Mutating a nanobody against a helix-turn-helix protein

The target is a helix-turn-helix domain-containing protein from Bacillaceae.

Target sequence: MKEVTGKQLERLRNKEGWSKSDVARKLGIKTVSTYANWEYGIRQPDHEMLVKIADLYNVSTDFLLGREVEKSNLSLAFEDGGESLTPDEEEHLEAELKKYRELKKRFMSEKNRDNS

Starting nanobody, numbered sequentially like the target: EVQLVESGGGLVQAGGSLRLSCAASGFTISKYAMTWYRQAPGKEREWVAAINTDGITNYADSVKGRFTISRDNSKNTVYLQMNSLKPEDTAVYYCNVVMFVSGYYFFDYWGQGTQVTVSS

Here is the predicted structure of the unmutated complex.
């Protein structure tokens, strides 16, 4: 559990090309060692911090906690046998999901939460 | 179809140098962050170095100043130049790519590893 979260943090940071101090600054953390200890698995971010991190990288908290995100869980039941998606197929599905979400936002214009 | 093949490991005396290569196929390395890890006997696999799509590099503190990650997009190959080698650098070195598809899904590909042994 601890090692998985630290590895996910390291992977996400390296994808962005950020230093540990860059991430600490973006998260509002006073010292880089606090963040570094999370990457090393020495300590864990609390739940509020996990949400901030998830928002920073636009990932789920499940991803950060290493809940199973196996390719088999993403295998769609196609008529030809439900094979695992390739990275290219996954990229395409993400793009389609983004398009759908944009269209959905345009149709869901109610602002129930704007003035709560 | 995605493959990573490491090479360049071997036996070297302390203070020496080695250059590891990671030949990639089935994807274009310039589209992803590429990473080196290592695993010494009886230890957990540890991160060593990374290079992102913009060419920005990051290093573990234990190797900073001694190791250099680089890439050659024309050869679809990532390198790890290891200088001033110490016996503590003895490990199997692995090339890794993580392909983030969405905020929920990723693919994690590893090479077979190449052995680096540094004698004192």
């Amino acid at each position: 559990m601890k090692e998985v979260t630290g590895k996910q943090l390291e992977r996400l940071r390296n994808k962005e090309g950020w230093s540990k101090s860059d991430v600490a600054r973006k998260l509002g953390i006073k010292t880089v060692s606090t963040y570094a200890n999370w990457e090393y698995g020495i300590r864990q971010p609390d739940h509020e911090m996990l949400v901030k991190i998830a928002d920073l990288y636009n990932v789920s908290t499940d991803f950060l906690l290493g809940r199973e995100v196996e390719k088999s869980n993403l295998s769609l039941a196609f008529e030809d046998g439900g094979e695992s998606l390739t990275p290219d197929e996954e990229e395409h599905l993400e793009a389609e999901l983004k398009k759908y979400r944009e269209l959905k936002k345009r149709f869901m214009s109610e602002k129930n939460r704007d003035n709560s | 179809e995605v493959q990573l093949v490491e090479s360049g490991g071997g036996l070297v005396q302390a203070g020496g140098s080695l250059r590891l290569s990671c030949a990639a196929s089935g994807f274009t390395i310039s589209k992803y962050a590429m990473t080196w890890y290592r695993q010494a006997p009886g230890k957990e696999r540890e991160w060593v170095a990374a290079i992102n799509t913009d060419g920005i590099t990051n290093y573990a503190d234990s190797v900073k100043g001694r190791f250099t990650i680089s890439r050659d997009n024309s050869k679809n190959t990532v390198y790890l130049q290891m200088n001033s080698l110490k016996p503590e650098d003895t490990a199997v070195y692995y090339c890794n790519v993580v392909m983030f598809v969405s905020g929920y899904y990723f693919f994690d590909y590893w090479g077979q590893g190449t052995q680096v042994t540094v004698s004192s």

All structures and binding effects here come from computation, not measurement.

1. How does Val101Glu/Gly103Phe alter the interaction with the target? Prediction: It is diminished, and the starting design stays. In CDR3, Val101 rests against target Glu90, and Gly103 forms a backbone hydrogen bond with target Ser60. The variant has no dependable binding position. Placing one glutamate beside another may cause repulsion, but the two mutations cannot be judged separately.

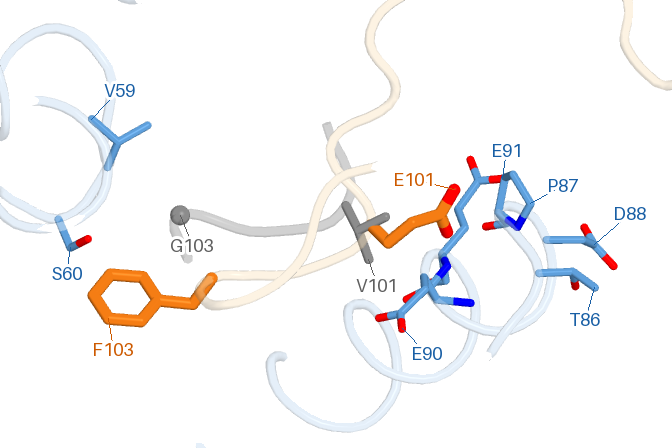
Val101Glu/Gly103Phe overlaid on the earlier pose near target Ser60 and Glu90, with old side chains gray, new ones orange and target residues blue. Throughout, dashed lines are the polar contacts of just the one model drawn; some don't hold up in repeat predictions, and the text doesn't count them.

2. Should Phe106Tyr be avoided? Prediction: No, it boosts binding and is carried forward. This CDR3 ring keeps its contact with target Phe63 and trades target Val69 for Gln8. The nanobody shifts, and its Asn52 leaves target Gly17 for Lys15, hydrogen bonding to that backbone. The added hydroxyl may suit the more polar surroundings, though it forms no hydrogen bond in this model.

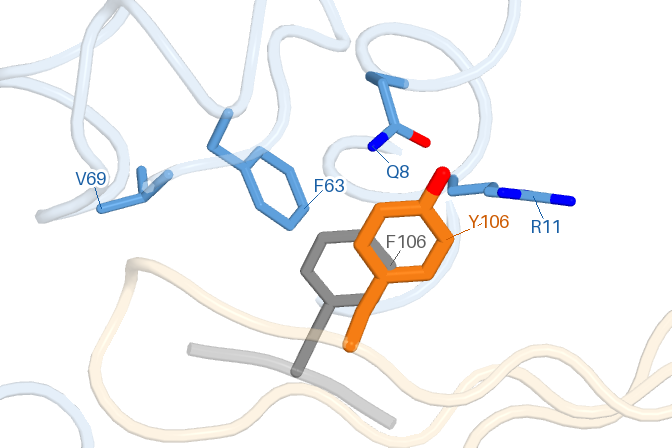
Phe106Tyr with target Gln8, Arg11, Phe63 and Val69.

3. Does Asn58Trp/Tyr105Trp hurt or help binding? Prediction: It hurts badly and is dropped. The nanobody's Asn58, in CDR2, hydrogen bonds to target Asn14 and the backbone of target Trp18, while Tyr105 in CDR3 lies against target Lys71. With both tryptophans, no reliable complex emerges. Replacing a small hydrogen-bonding amide with a bulky ring is a plausible cause, but either mutation could be responsible.

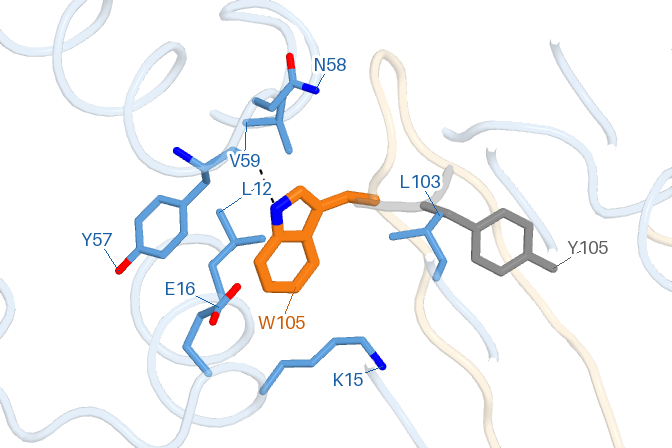
Tyr105Trp with target Leu12, Lys15, Glu16 and Tyr57.

4. Does the Tyr32Lys variant hold the target more tightly? Prediction: Seemingly not; its grip loosens, so Tyr32 stays. Neither side chain at this CDR1 position touches the target consistently, yet the nanobody moves and its Phe100 loses contact with target Arg11. The effect seems indirect, perhaps because the tyrosine supports the binding loops.

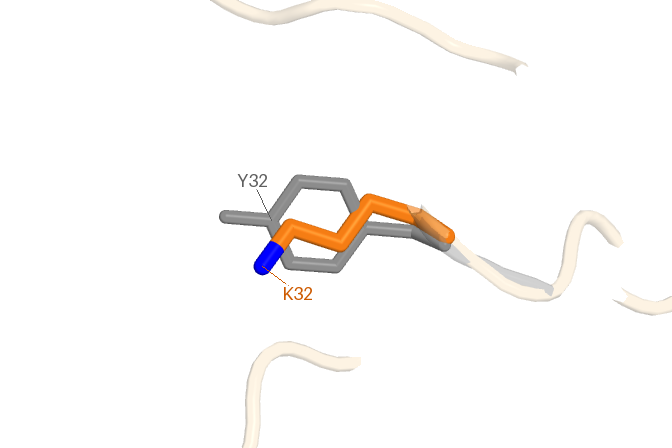
Tyr32Lys, with the old binder overlaid on the new pose and no target residue near enough to draw.

5. Does Ala33Gly/Ala50Gln sacrifice binding strength? Prediction: Yes, a great deal, and the pair is discarded. Ala33 in CDR1 grazes target Asn14 and Lys15, and Ala50 in CDR2 sits against the same Asn14. The variant's placement becomes uncertain. Glutamine may crowd that spot, or glycine may loosen the loop.

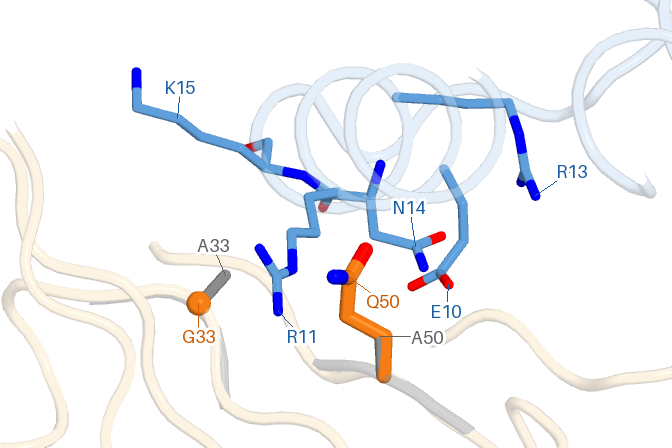
Ala33Gly/Ala50Gln overlaid on the earlier pose near target Asn14 and Lys15.

6. Does Phe107Leu do anything to binding at all? Prediction: Yes, it weakens it sharply and is not kept. In the best design so far, this CDR3 phenylalanine has no lasting target contact, so the contacts do not explain why the leucine variant lacks a credible binding position. An aromatic ring here may help shape the loop.

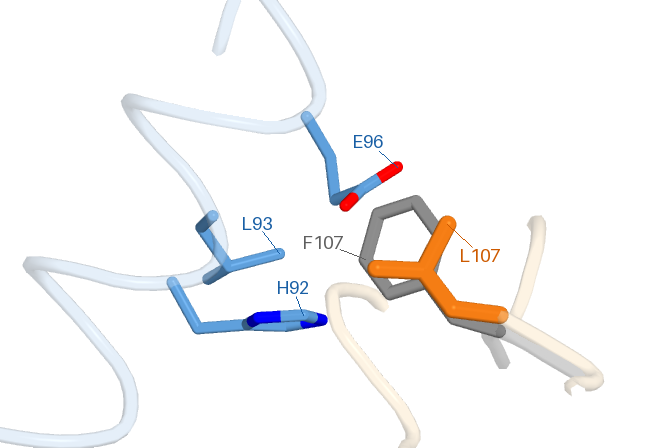
Phe107Leu overlaid on the earlier pose near target His92, Leu93 and Glu96.

7. How does Asn58Pro change the interaction? Prediction: It is greatly diminished, and the asparagine stays. Proline's side chain cannot make the hydrogen bonds to target Asn14 and Trp18, and it also constrains the nanobody's backbone. Either could explain why the complex is no longer modelled with confidence.

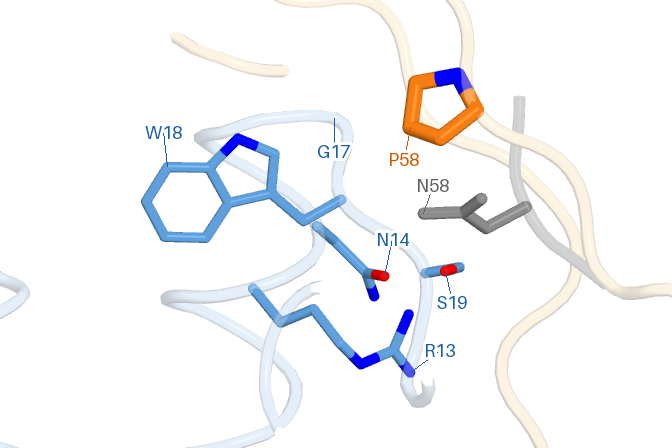
Asn58Pro with target Asn14, Gly17, Trp18 and Ser19.

8. Should Asn52Gly/Val98Gly be avoided? Prediction: Yes, binding drops steeply, so both are left behind. Asn52 in CDR2 hydrogen bonds to the backbone of target Lys15 and Glu16, and Val98 in CDR3 leans on target Arg11. Glycines remove both side chains and add flexibility, and no convincing complex remains. Which loss matters more is unresolved.

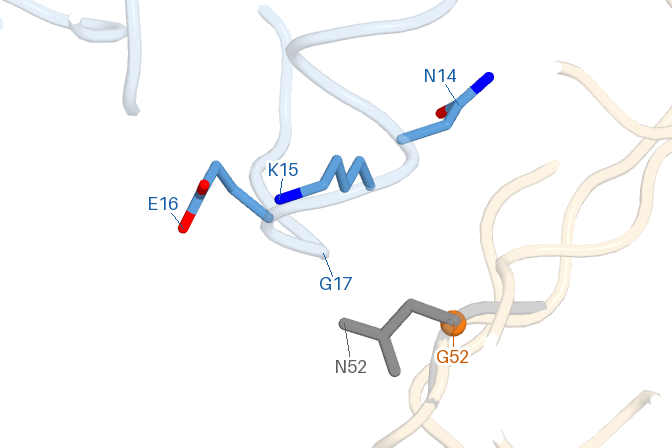
Asn52Gly, overlaid on the earlier pose, near target Asn14, Lys15, Glu16 and Gly17.

9. Does Ala33Ser hurt or help? Prediction: It hurts severely, and Ala33 is retained. The alanine only brushes target Asn14 and Lys15, yet adding a hydroxyl leaves the binding position in doubt. Such light contacts offer little explanation; the site may be sensitive to polarity or local shape.

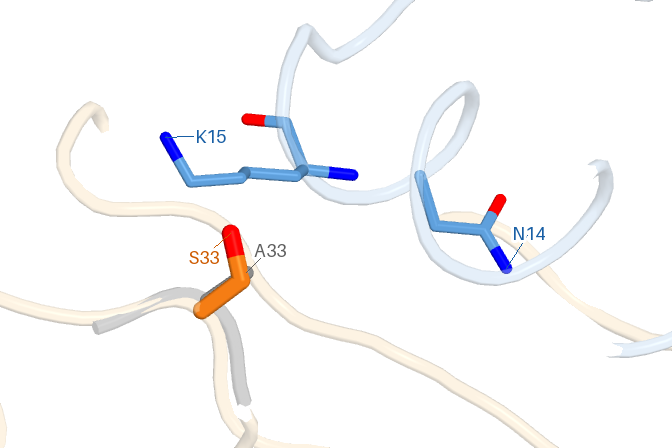
Ala33Ser with target Asn14 and Lys15.

10. Does the Asp108Glu variant grip more tightly? Prediction: Seemingly yes, and it becomes the best design so far. Both acids at this CDR3 position form a salt bridge with target Arg11, but glutamate's extra reach may let the nanobody settle differently. After the shift, its Tyr106 lies against Arg11 and hydrogen bonds to it. Its Asn58 swaps a hydrogen bond with target Asn14 for one with the target's Gly17 backbone, and its Asn52 lets go of target Lys15.

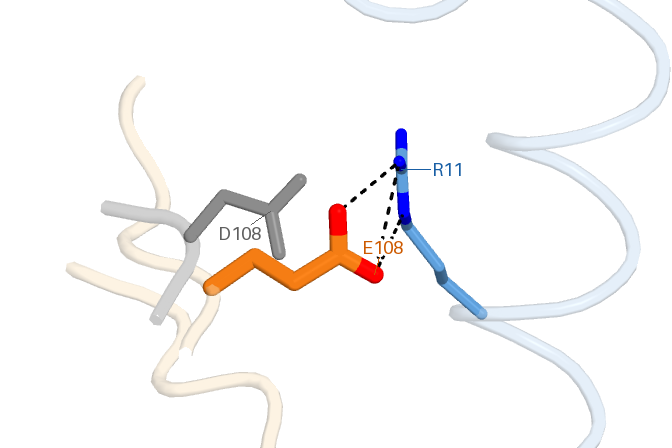
Asp108Glu with target Arg11.

11. Does Val101His cost binding strength? Prediction: Yes, strength is lost, and the valine stays. Histidine contacts target Glu91 instead of Glu90, while the nanobody's Val2 picks up target Pro87. These new contacts evidently do not compensate, perhaps because compact valine fits this helix surface better than a polar ring.

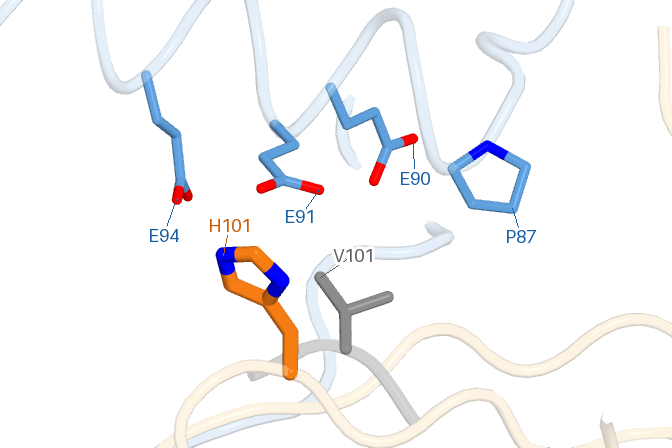
Val101His with target Pro87, Glu90, Glu91 and Glu94.

12. Does Tyr104Phe affect binding at all? Prediction: Not really; it is about neutral and is not adopted. The CDR3 tyrosine skims target Ser60, Phe63 and Val69, whereas phenylalanine rests on target Glu68 as the nanobody shifts. The hydroxyl appears dispensable.

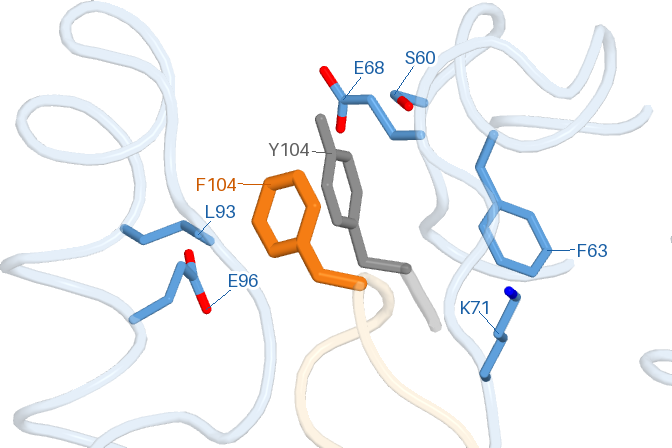
Tyr104Phe with target Ser60, Phe63 and Glu68.

13. What does Tyr105Ser do to the interaction? Prediction: It leaves it essentially unaltered, so the best design so far stands. Tyrosine's packing against target Val69 and Lys71 gives way to a serine hydrogen bond with the backbone of target Glu70. The exchange seems even, suggesting that a ring is not required here.

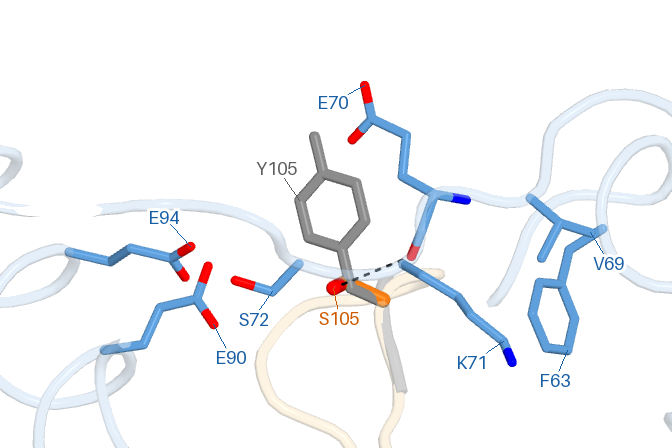
Tyr105Ser with target Val69, Glu70 and Lys71.

14. Should Ala33Val/Tyr106Phe be avoided? Prediction: Yes, binding falls markedly, and the pair is set aside. Phenylalanine lacks the hydroxyl with which Tyr106 bonds to target Arg11, and valine adds bulk beside target Asn14 and Lys15. The variant finds no trustworthy placement. The starting design has one despite carrying Phe106, which casts suspicion on Val33 without isolating it.

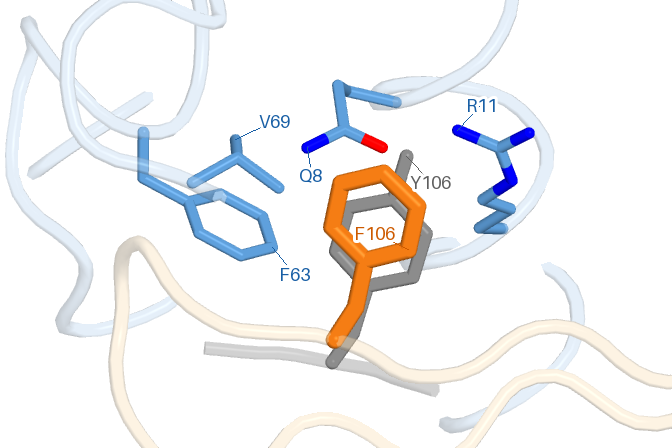
Tyr106Phe, overlaid on the earlier pose, near target Gln8, Arg11, Phe63 and Val69.

15. Does Tyr105Arg hurt or help binding? Prediction: It helps and is carried forward. Arginine gives up target Val69, stays against target Lys71 and adds a salt bridge to target Glu90. That charge pairing, which neither tyrosine nor serine can offer, probably accounts for the gain.

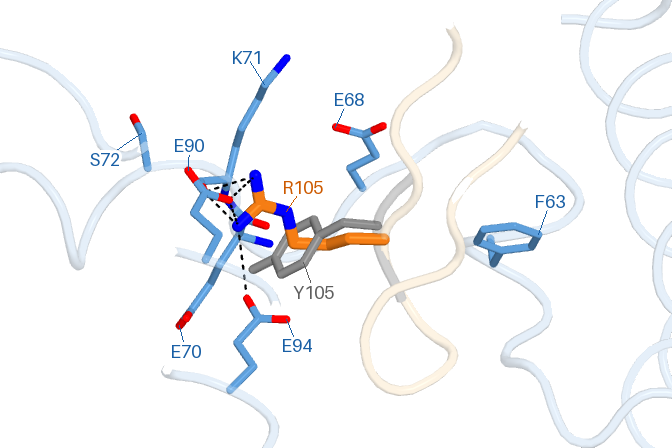
Tyr105Arg with target Lys71, Glu90 and Glu94.

16. Does the Gly103Lys/Phe107Trp variant hold on more tightly? Prediction: Seemingly yes, and both mutations are kept. Gly103 by now only grazes target Asn58, Val59 and Phe63; lysine packs against the first two, and its backbone hydrogen bonds to target Ser60. Phe107 now rests on target Pro87 and Glu90; tryptophan keeps Pro87 and hydrogen bonds to Glu90, as its ring NH allows. The nanobody's own Asn58 loses contact with target Ser19. Either mutation, or both, may supply the improvement.

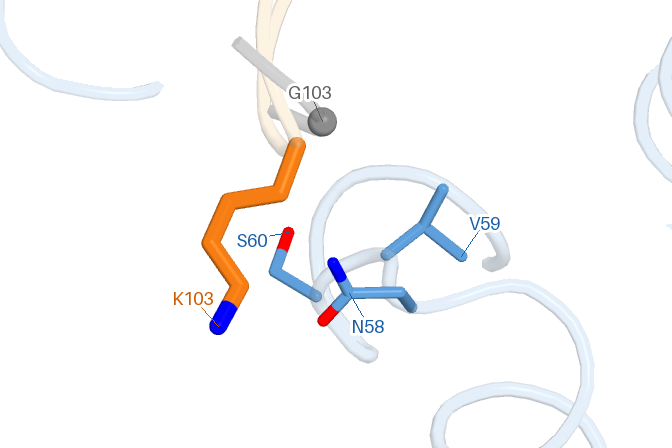
Gly103Lys with target Asn58, Val59 and Ser60.

17. Does Ala50Leu sacrifice binding strength? Prediction: Yes, heavily, and Ala50 stays. Alanine's methyl group fits against target Asn14, whereas the leucine variant has no well-defined binding position. There is probably too little room for a larger side chain, which would also fit the result with glutamine in trial 5.

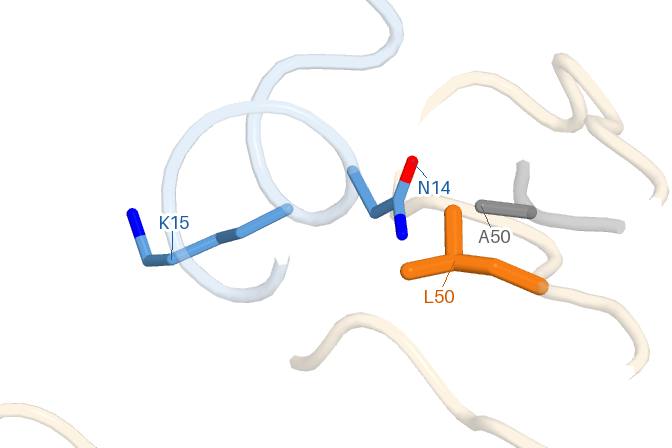
Ala50Leu with target Asn14 and Lys15.

18. Does Glu108Tyr make any difference to binding? Prediction: Yes, it weakens it greatly and is dropped. Uncharged tyrosine cannot keep the salt bridge with target Arg11, and the modelled complex becomes unreliable. Since aspartate and glutamate both form that bridge, the negative charge appears to be what matters most.

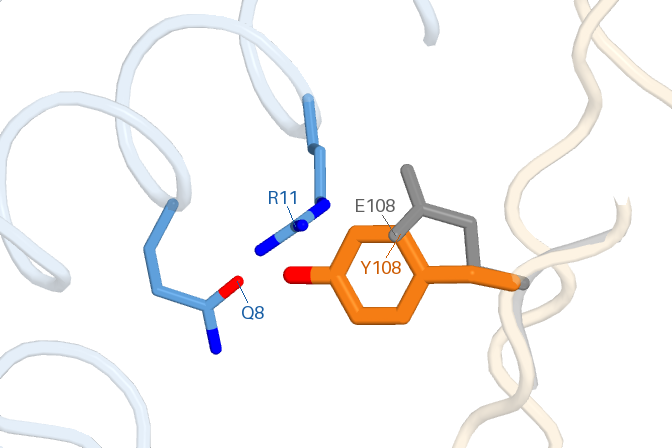
Glu108Tyr overlaid on the earlier pose near target Gln8 and Arg11.

The best design overall comes from trial 16 and carries Gly103Lys/Tyr105Arg/Phe106Tyr/Phe107Trp/Asp108Glu, all in CDR3. Its interface is modelled with confidence, and it is predicted to bind far better than the starting nanobody.

Final sequence: EVQLVESGGGLVQAGGSLRLSCAASGFTISKYAMTWYRQAPGKEREWVAAINTDGITNYADSVKGRFTISRDNSKNTVYLQMNSLKPEDTAVYYCNVVMFVSKYRYWEYWGQGTQVTVSS

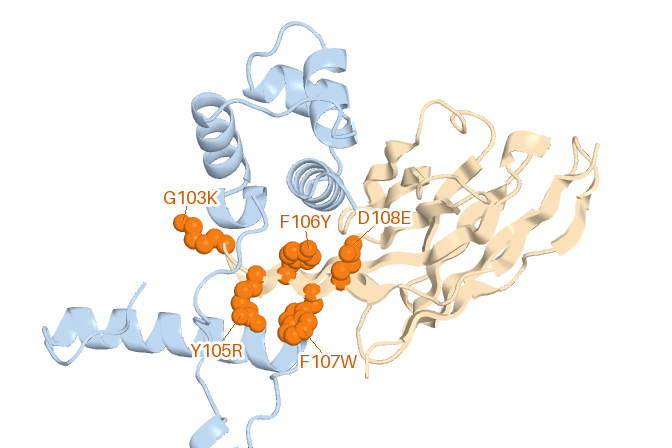
The final complex, with the target pale blue, the binder pale orange and side chains that differ from the start as orange spheres.

What does this target want from a binder? The predictions favor surrounding target Arg11 with an acid at nanobody position 108, preferably glutamate, and a tyrosine at 106 that also packs on target Phe63. The nanobody's Val98 and Phe100 add nonpolar contact around that arginine. Near target Glu90 they favor arginine at 105, valine at 101 and an aromatic residue at 107. Tryptophan there and lysine at 103, beside target residues 58 to 60, are supported only as a pair.

Along target Glu10 to Gly17, the models favor keeping the nanobody's small Ala33 and Ala50 and its hydrogen-bonding Asn52 and Asn58, with framework Tyr37 and Trp47 providing further, untested contacts. Position 104 accepts tyrosine or phenylalanine. The predictions argue against bulk at 50, proline at 58, histidine at 101 and loss of the charge at 108. They also warn against assuming that a residue with little target contact is free to change, since Tyr32Lys, Ala33Ser and Phe107Leu all reduce predicted binding.